User: A tryptophan on a β-strand stands out in this site on small ribosomal subunit protein bS6, from a SAR202 cluster bacterium.

Target sequence: MPREREYELLMVLSPALDEAGSSKAVENVHKLISDRGGNLTAQEDWGLKRLAYPLRDFREGNYHLARFTIEVGQLRDLEASLRLREEVLRHLLTRVEA

Starting minibinder, 88 residues: MKKEELIKLFEEAFKSKDTKELKEIADKINEVFKKQGLGFKILKAFKNDEGEPAVLFLVEDKDGYIHELRMYSEDEIEEKLEKFLEEQ

Predicted starting complex, target first:
């Protein structure tokens, strides 16, 4: 049987997006997860934050945290898809340890 | 500020293997930071590309800026933490 595990995804979204664009970007990332059989279990929106060090010349970023379950074999494809999203300036995918 | 105590807490977080333990350590760090007017945001342990443990720490300074402290070894903890605290 496929192994499913819980993960956290921290992402920094482009500040060039307005509120509707940011919501769509989050929705698109959640869709990447669900398209791969993942299930969102929690999320936190930290909003726009000023950055001590610029990311791709942006001095601000929208921080979003998602927690979800997904089959371990899907992680590589998920990360590759995230790296292709221009609206995602940075991400960190970590496993939730029990 | 009790720098040595903070360093030990960060070292514990670096070695943590368990989400509950990590959250408890994060809560302790947050209490110290609140007394200094700093906003602790997140502490995560992860593995780098080589499979070695690493720690991400996000802290909001007094001016509202997010600092992202990435620590790929325990040796980096004291240096990066001291540099951050001196800038406050």
């Amino acid at each position: 049987m496929p192994r499913e595990r819980e993960y956290e995804l921290l992402m920094v979204l482009s500040p060039a997006l307005d509120e509707a664009g940011s919501s769509k970007a989050v929705e698109n990332v959640h869709k990447l997860i669900s398209d791969r059989g993942g299930n969102l279990t929690a999320q936190e929106d930290w909003g726009l934050k000023r950055l001590a060090y610029p990311l791709r010349d942006f001095r601000e970023g929208n921080y979003h945290l998602a927690r979800f379950t997904i089959e371990v074999g899907q992680l590589r494809d998920l990360e590759a898809s995230l790296r292709l999203r221009e609206e995602v300036l940075r991400h960190l995918l970590t496993r939730v340890e029990a | 500020m009790k720098k040595e105590e903070l360093i030990k807490l960060f070292e514990e977080a670096f070695k943590s293997k368990d989400t509950k333990e990590l959250k408890e350590i994060a809560d302790k760090i947050n209490e110290v930071f609140k007394k200094q007017g700093l906003g602790f945001k997140i502490l995560k342990a992860f593995k780098n590309d080589e499979g070695e443990p690493a720690v991400l720490f996000l802290v909001e300074d007094k001016d509202g800026y997010i600092h992202e402290l990435r620590m790929y070894s325990e040796d980096e903890i004291e240096e990066k933490l001291e540099k951050f605290l001196e800038e406050q």

What surrounds the tryptophan?

Expert: The target's W46 belongs to a sheet that also presents L10, L92, E8, K49 and R90. The structures and binding effects here are computed, not measured. Substitutions are always in the binder, and each variant is compared with the template, the best design so far.

User: Binder T19, in helix 2, rests on target E97 and hydrogen-bonds to its backbone; G64 grazes target R50. Does T19Y/G64W gain or lose affinity?

Expert: It is predicted to lose a great deal, and no reliable pose emerges. Either bulky ring might crowd the interface.

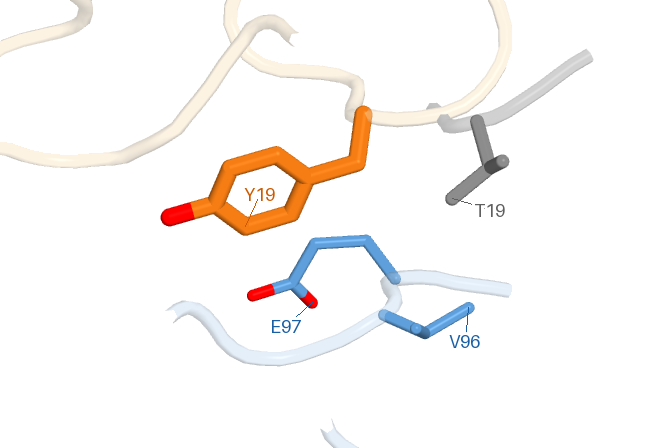
T19Y laid onto the earlier pose near target V96 and E97, with the old side chain gray, the new one orange and target residues blue. Only one of the repeated predictions is pictured each time, with dashes for its possible hydrogen bonds; the text goes by what most predictions agree on, which may be fewer bonds.

User: Binder E60 brushes target K49, and R70 lies near the like-charged target R90. Would E60R/R70K mature affinity?

Expert: No, predicted affinity erodes sharply, leaving no dependable pose. R60 may repel the target's K49, while K70 keeps the existing positive charge, but their effects cannot be separated.

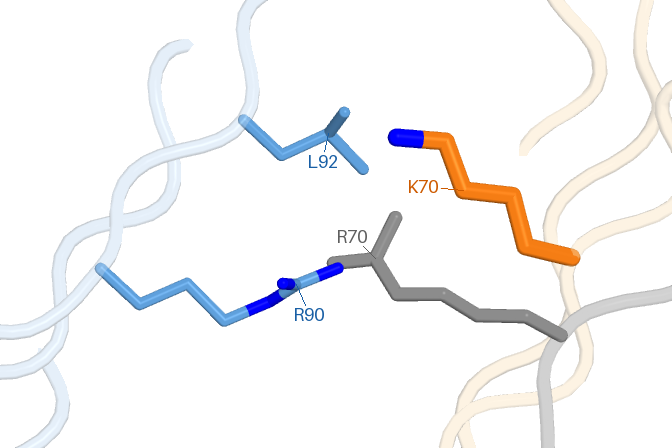
R70K beside target R90 and L92.

User: Binder L56, in strand 2, packs against target L92. Does L56N compromise recognition?

Expert: No, predicted recognition improves, and this becomes the template. N56 only grazes L92, but the pose shifts: binder L43 replaces I42 against target W46, and binder L58 reaches target L10. The gain probably comes from this reseating.

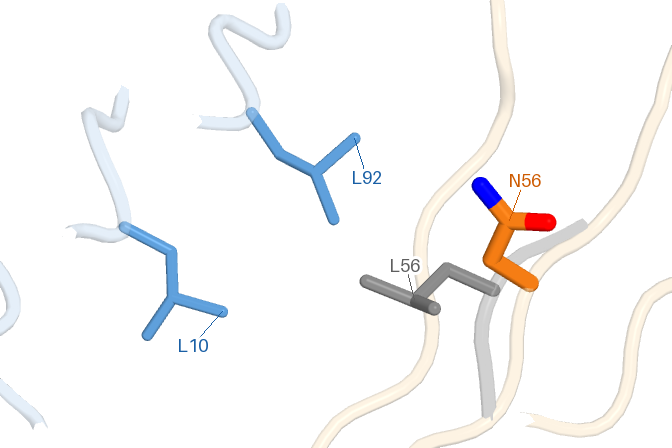
L56N near target L10 and L92.

User: Binder E21, in helix 2, has no lasting target contact. Does E21S bring stronger binding?

Expert: No, predicted binding roughly matches the template, which stays. Serine makes no steady contact either. Binder T19 gains hydrogen bonds to target E97 while binder F46 leaves target L92, changes that may offset each other.

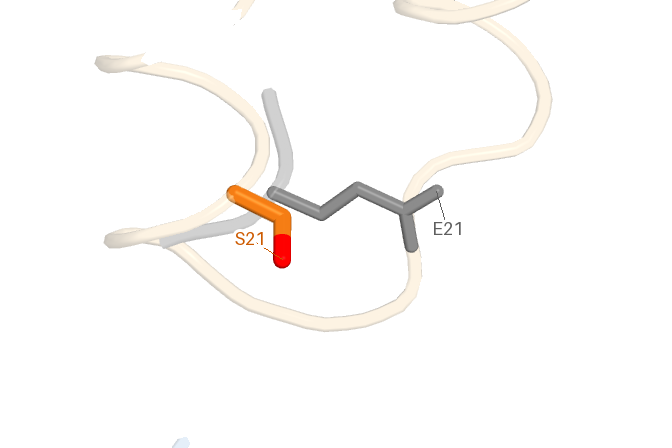
E21S, with no target residue close enough to draw.

User: Binder E68, in strand 3, forms a salt bridge with target R90. Does E68R gain or lose affinity?

Expert: It loses heavily in the prediction, with no credible pose. The reversal likely turns attraction into repulsion, where binder R70 already supplies a positive charge.

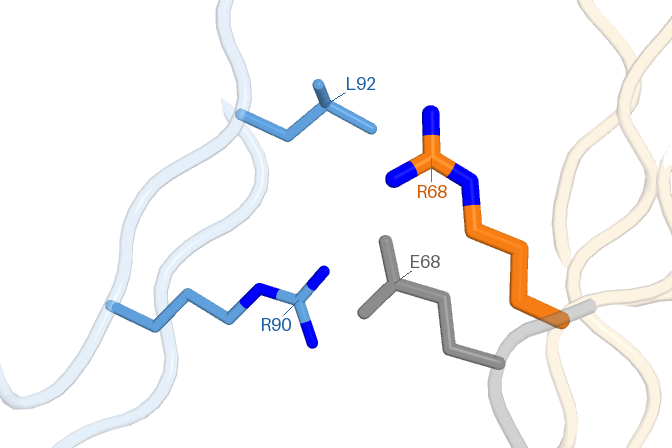
E68R beside target R90 and L92.

User: Binder D18, in a loop, just reaches target A98, and Y65 lies against target R50 and A52. Is D18F/Y65V affinity-maturing?

Expert: Yes, predicted affinity matures, and both substitutions enter the template. F18 lies along the target's tail from R95 to A98, V65 adds target L51, and binder T19 gains a backbone hydrogen bond with target R95. The ring offers more packing surface and valine suits a strand, so either could contribute.

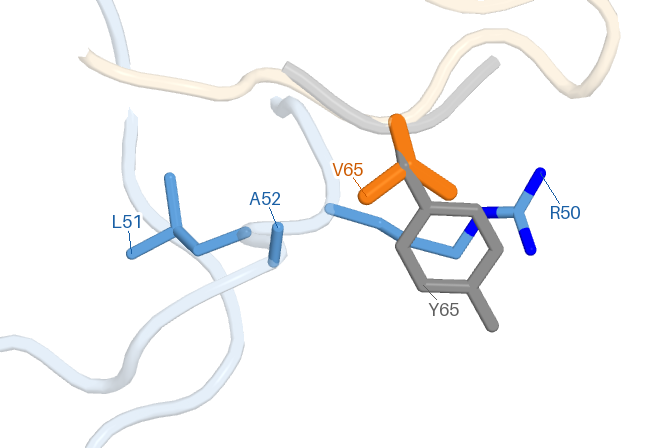
Y65V against target R50, L51 and A52.

User: Binder L22, in helix 2, skims target T94, and the backbone of loop residue D63 hydrogen-bonds to target R50. Does L22T/D63N compromise recognition?

Expert: Yes, predicted recognition suffers badly. N63 keeps the hydrogen bond, but T22 loses its contact, the pose shifts, and binder F18 and T19 lose contacts with target V96. That hints at trouble around helix 2.

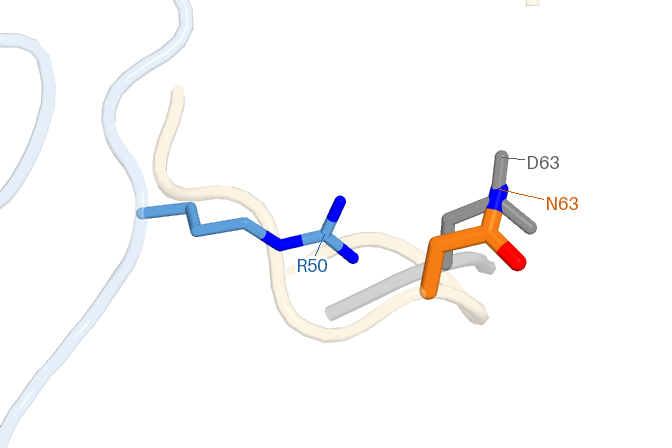
D63N beside target R50.

User: In binder strand 1, K44 pairs with target E8 and packs on W46 and L65, while D49 pairs with target R5. Does K44A/D49E bind more strongly?

Expert: No, predicted binding weakens. A44 barely reaches W46, E49 only brushes target R95, and both salt bridges disappear. Alanine has neither lysine's charge nor its reach, which plausibly explains part of the loss.

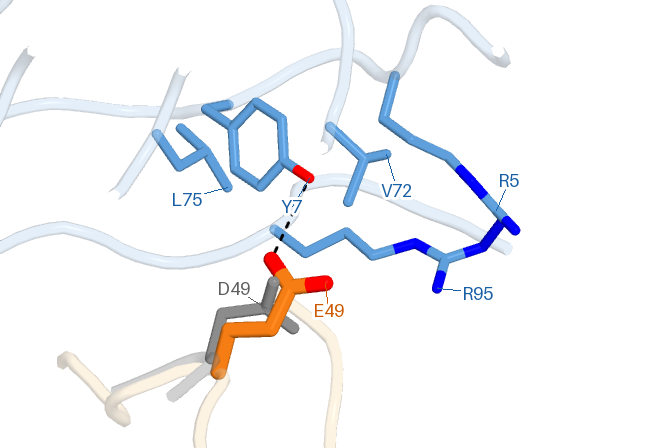
D49E among target R5, Y7, V72, L75 and R95.

User: Neither binder E21 nor E76, in helix 3, steadily touches the target. Does E21S/E76D gain or lose affinity?

Expert: The prediction is a large loss. Neither new residue makes steady contact, yet the pose moves and binder F18 loses much of its hold on the target's tail. Serine and aspartate favor helices less than glutamate does, so the effect may be indirect.

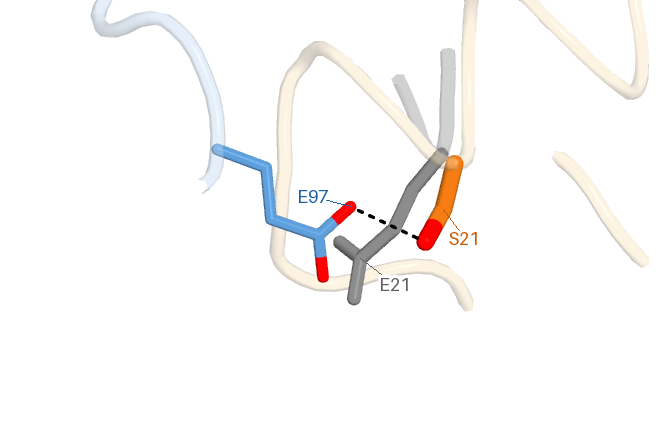
E21S near target E97.

User: Binder D63 has its backbone bond to target R50, and E82, in helix 3, has no steady contact. Would D63N/E82D mature affinity?

Expert: Yes, predicted affinity improves, making this the template. N63 keeps the bond and D82 stays clear of the target, so the contacts do not explain the gain.

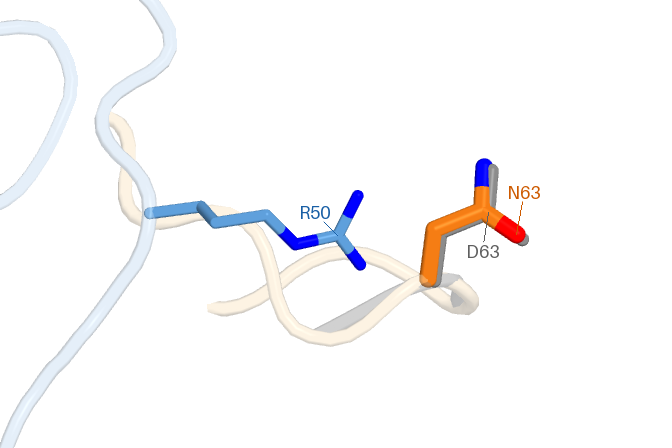
D63N next to target R50.

User: Binder L22 skims target T94, while L58, in strand 2, packs against target L10, W46 and L92. Does L22T/L58I compromise recognition?

Expert: Yes, severely, according to the prediction. T22 loses contact, I58 only grazes its three partners, and the pose shifts. Isoleucine branches nearer the backbone and may fit this patch less well, though L22T could account for the loss.

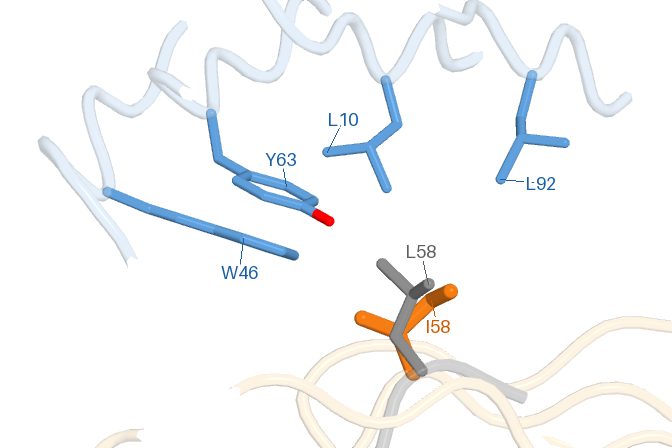
L58I facing target L10, W46, Y63 and L92.

User: Does L22T alone, changing that light contact with target T94, bring stronger binding?

Expert: No, predicted binding weakens greatly. T22 has no steady contact, the pose shifts, and binder T19 leaves target E8 and T94. Leucine probably helps position helix 2, which the smaller, polar threonine does poorly.

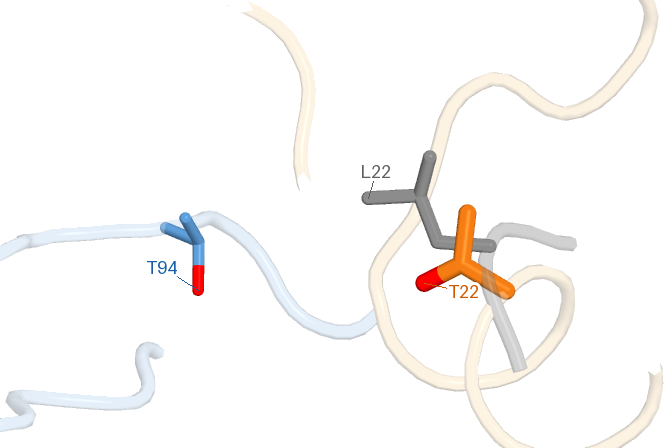
L22T near target T94.

User: Binder E21 still has no steady contact. On the present template, does E21S gain or lose affinity?

Expert: It is predicted to lose substantially, although it was neutral earlier. S21 makes no steady contact, but the pose shifts and binder F18 leaves target R95 and E97. Helix 2 may matter more now that F18 packs on the tail.

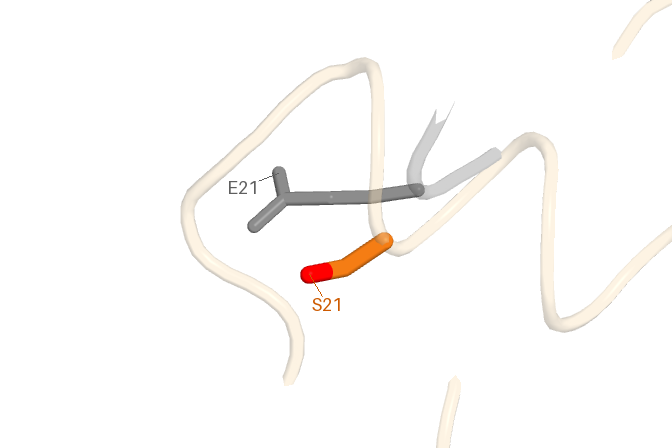
E21S, with no target residue within drawing range.

User: Binder F18 packs on target R95, E97 and A98, and L58 on target L10, W46 and L92. Is F18A/L58W affinity-maturing?

Expert: No, predicted affinity erodes steeply. A18 just brushes E97. In a shifted pose, W58 adds target V12, Y63 and R90 but loses W46. Removing one ring and wedging in another could both hurt.

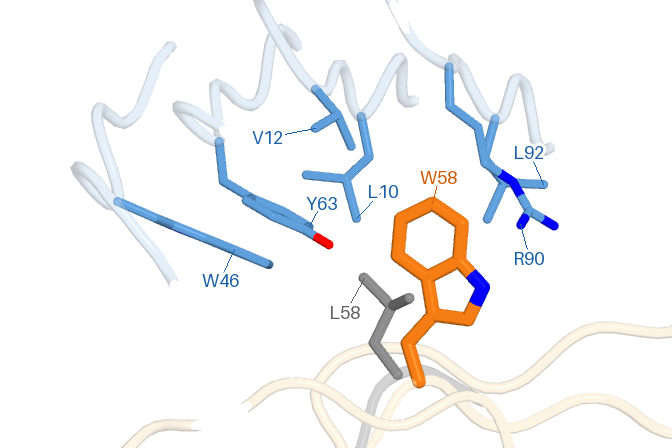
L58W among target L10, V12, W46, Y63, R90 and L92.

User: Binder M71, in strand 3, has no steady target contact. Does M71I compromise recognition?

Expert: Yes, predicted recognition declines. I71 makes no steady contact either, so the interface offers no explanation; the binder's internal packing may be involved.

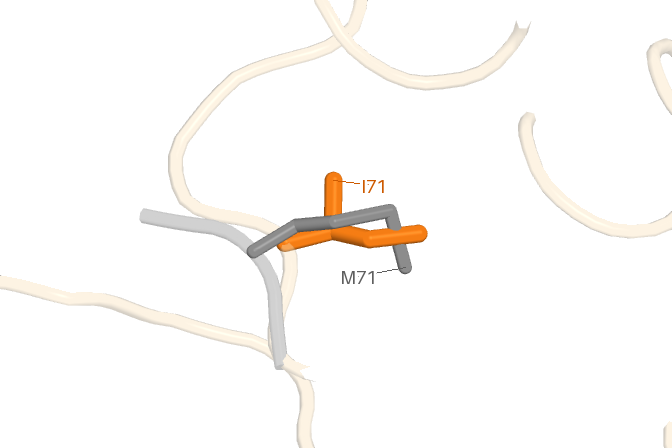
M71I, with no target residue near enough to show.

User: Binder F14, in helix 1, has no steady contact, and L22 skims target T94. Does F14I/L22T bind more strongly?

Expert: No, predicted binding is far weaker. Neither new residue holds a contact, and binder F18 slips off target R95 and E97 as the pose shifts. L22T alone causes a large drop, so F14I cannot be judged.

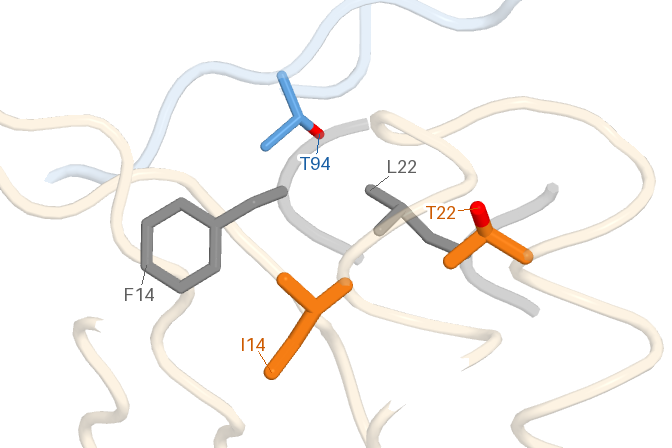
L22T and F14I, with target T94.

User: Binder K20, in helix 2, has no steady contact, and L58 sits on target L10, W46 and L92. Does K20M/L58I gain or lose affinity?

Expert: It loses predicted affinity. M20 finds no partner, and I58 keeps L10 and L92 but misses W46. That fits a preference for leucine, although K20M may share responsibility.

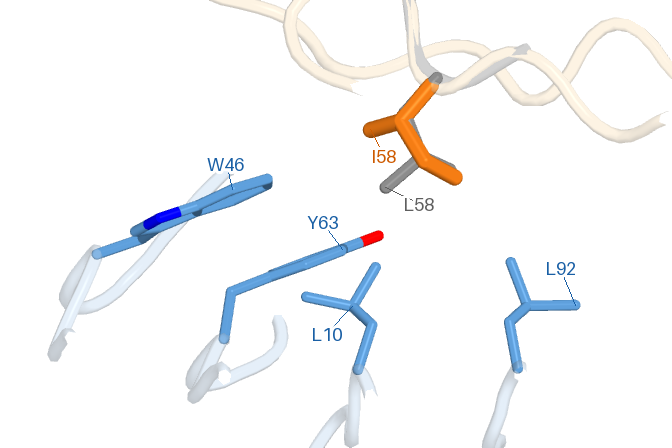
L58I beside target L10, W46, Y63 and L92.

User: Starting again from binder K20, with no steady contact, and L22, skimming target T94, would K20M/L22T mature affinity?

Expert: No, predicted affinity falls sharply. In the shifted pose M20 packs on target E97 and A98, but T22 loses contact and binder F18 leaves target R95 and E97. The methionine contacts apparently cannot offset L22T.

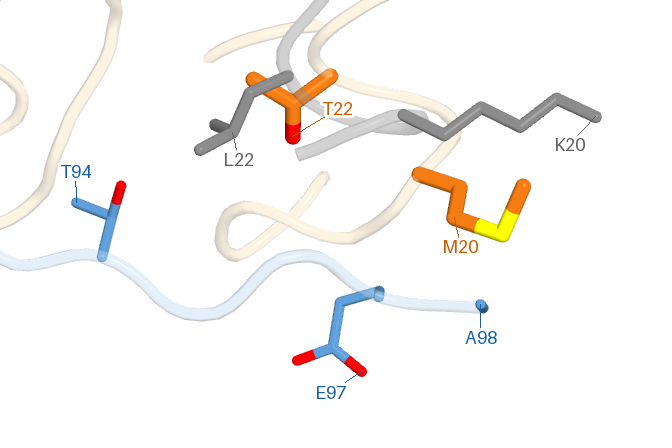
K20M and L22T with target T94, E97 and A98.

User: Binder N56 now packs against target L92, and L22 skims target T94. Does L22T/N56M compromise recognition?

Expert: Yes, predicted recognition is much poorer. M56 only grazes target L10 and L92, T22 loses contact, and the pose shifts. L22T probably masks whatever methionine does.

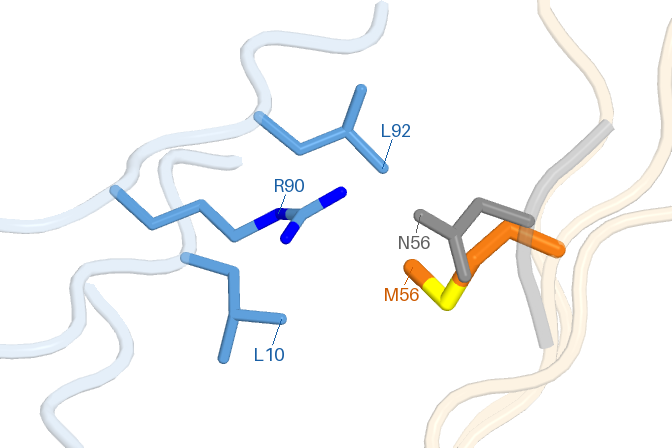
N56M near target L10, R90 and L92.

User: Which design is best overall?

Expert: The one carrying D18F/L56N/D63N/Y65V/E82D, predicted to bind far better than the start, with a confidently modelled interface.

Its sequence: MKKEELIKLFEEAFKSKFTKELKEIADKINEVFKKQGLGFKILKAFKNDEGEPAVNFLVEDKNGVIHELRMYSEDEIEEKLDKFLEEQ

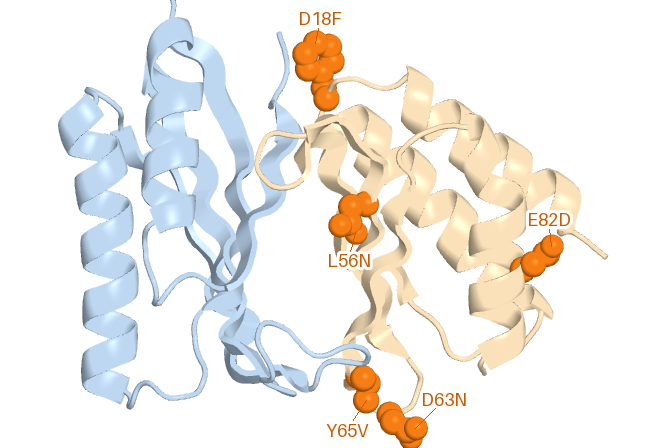
The final complex, with the target pale blue, the binder pale orange and side chains that differ from the start as orange spheres.

User: What does this target want from a binder?

Expert: The predictions favor hydrophobic cover for the target's sheet: binder L58 on L10, W46 and L92, supported by L43 and F46. Beside them, asparagine does better than leucine at binder position 56.

At the edges, they favor aromatic F18 and small T19 against the target's tail, and compact V65 against the target's R50 to A52. Backbone hydrogen bonds link binder I66 to target R50 and A52, and binder K47, N48 and E50 to target L93 and H91. Charges are complementary: binder K44 meets target E8, binder E60 meets target K49, and binder D49, E50 and E68 meet target R90.

The predictions argue against a positive charge at binder position 68 and, less directly, against shortening K44 or reshaping L58. They also favor keeping binder E21, L22 and M71, which hardly touch the target but may support the residues that do.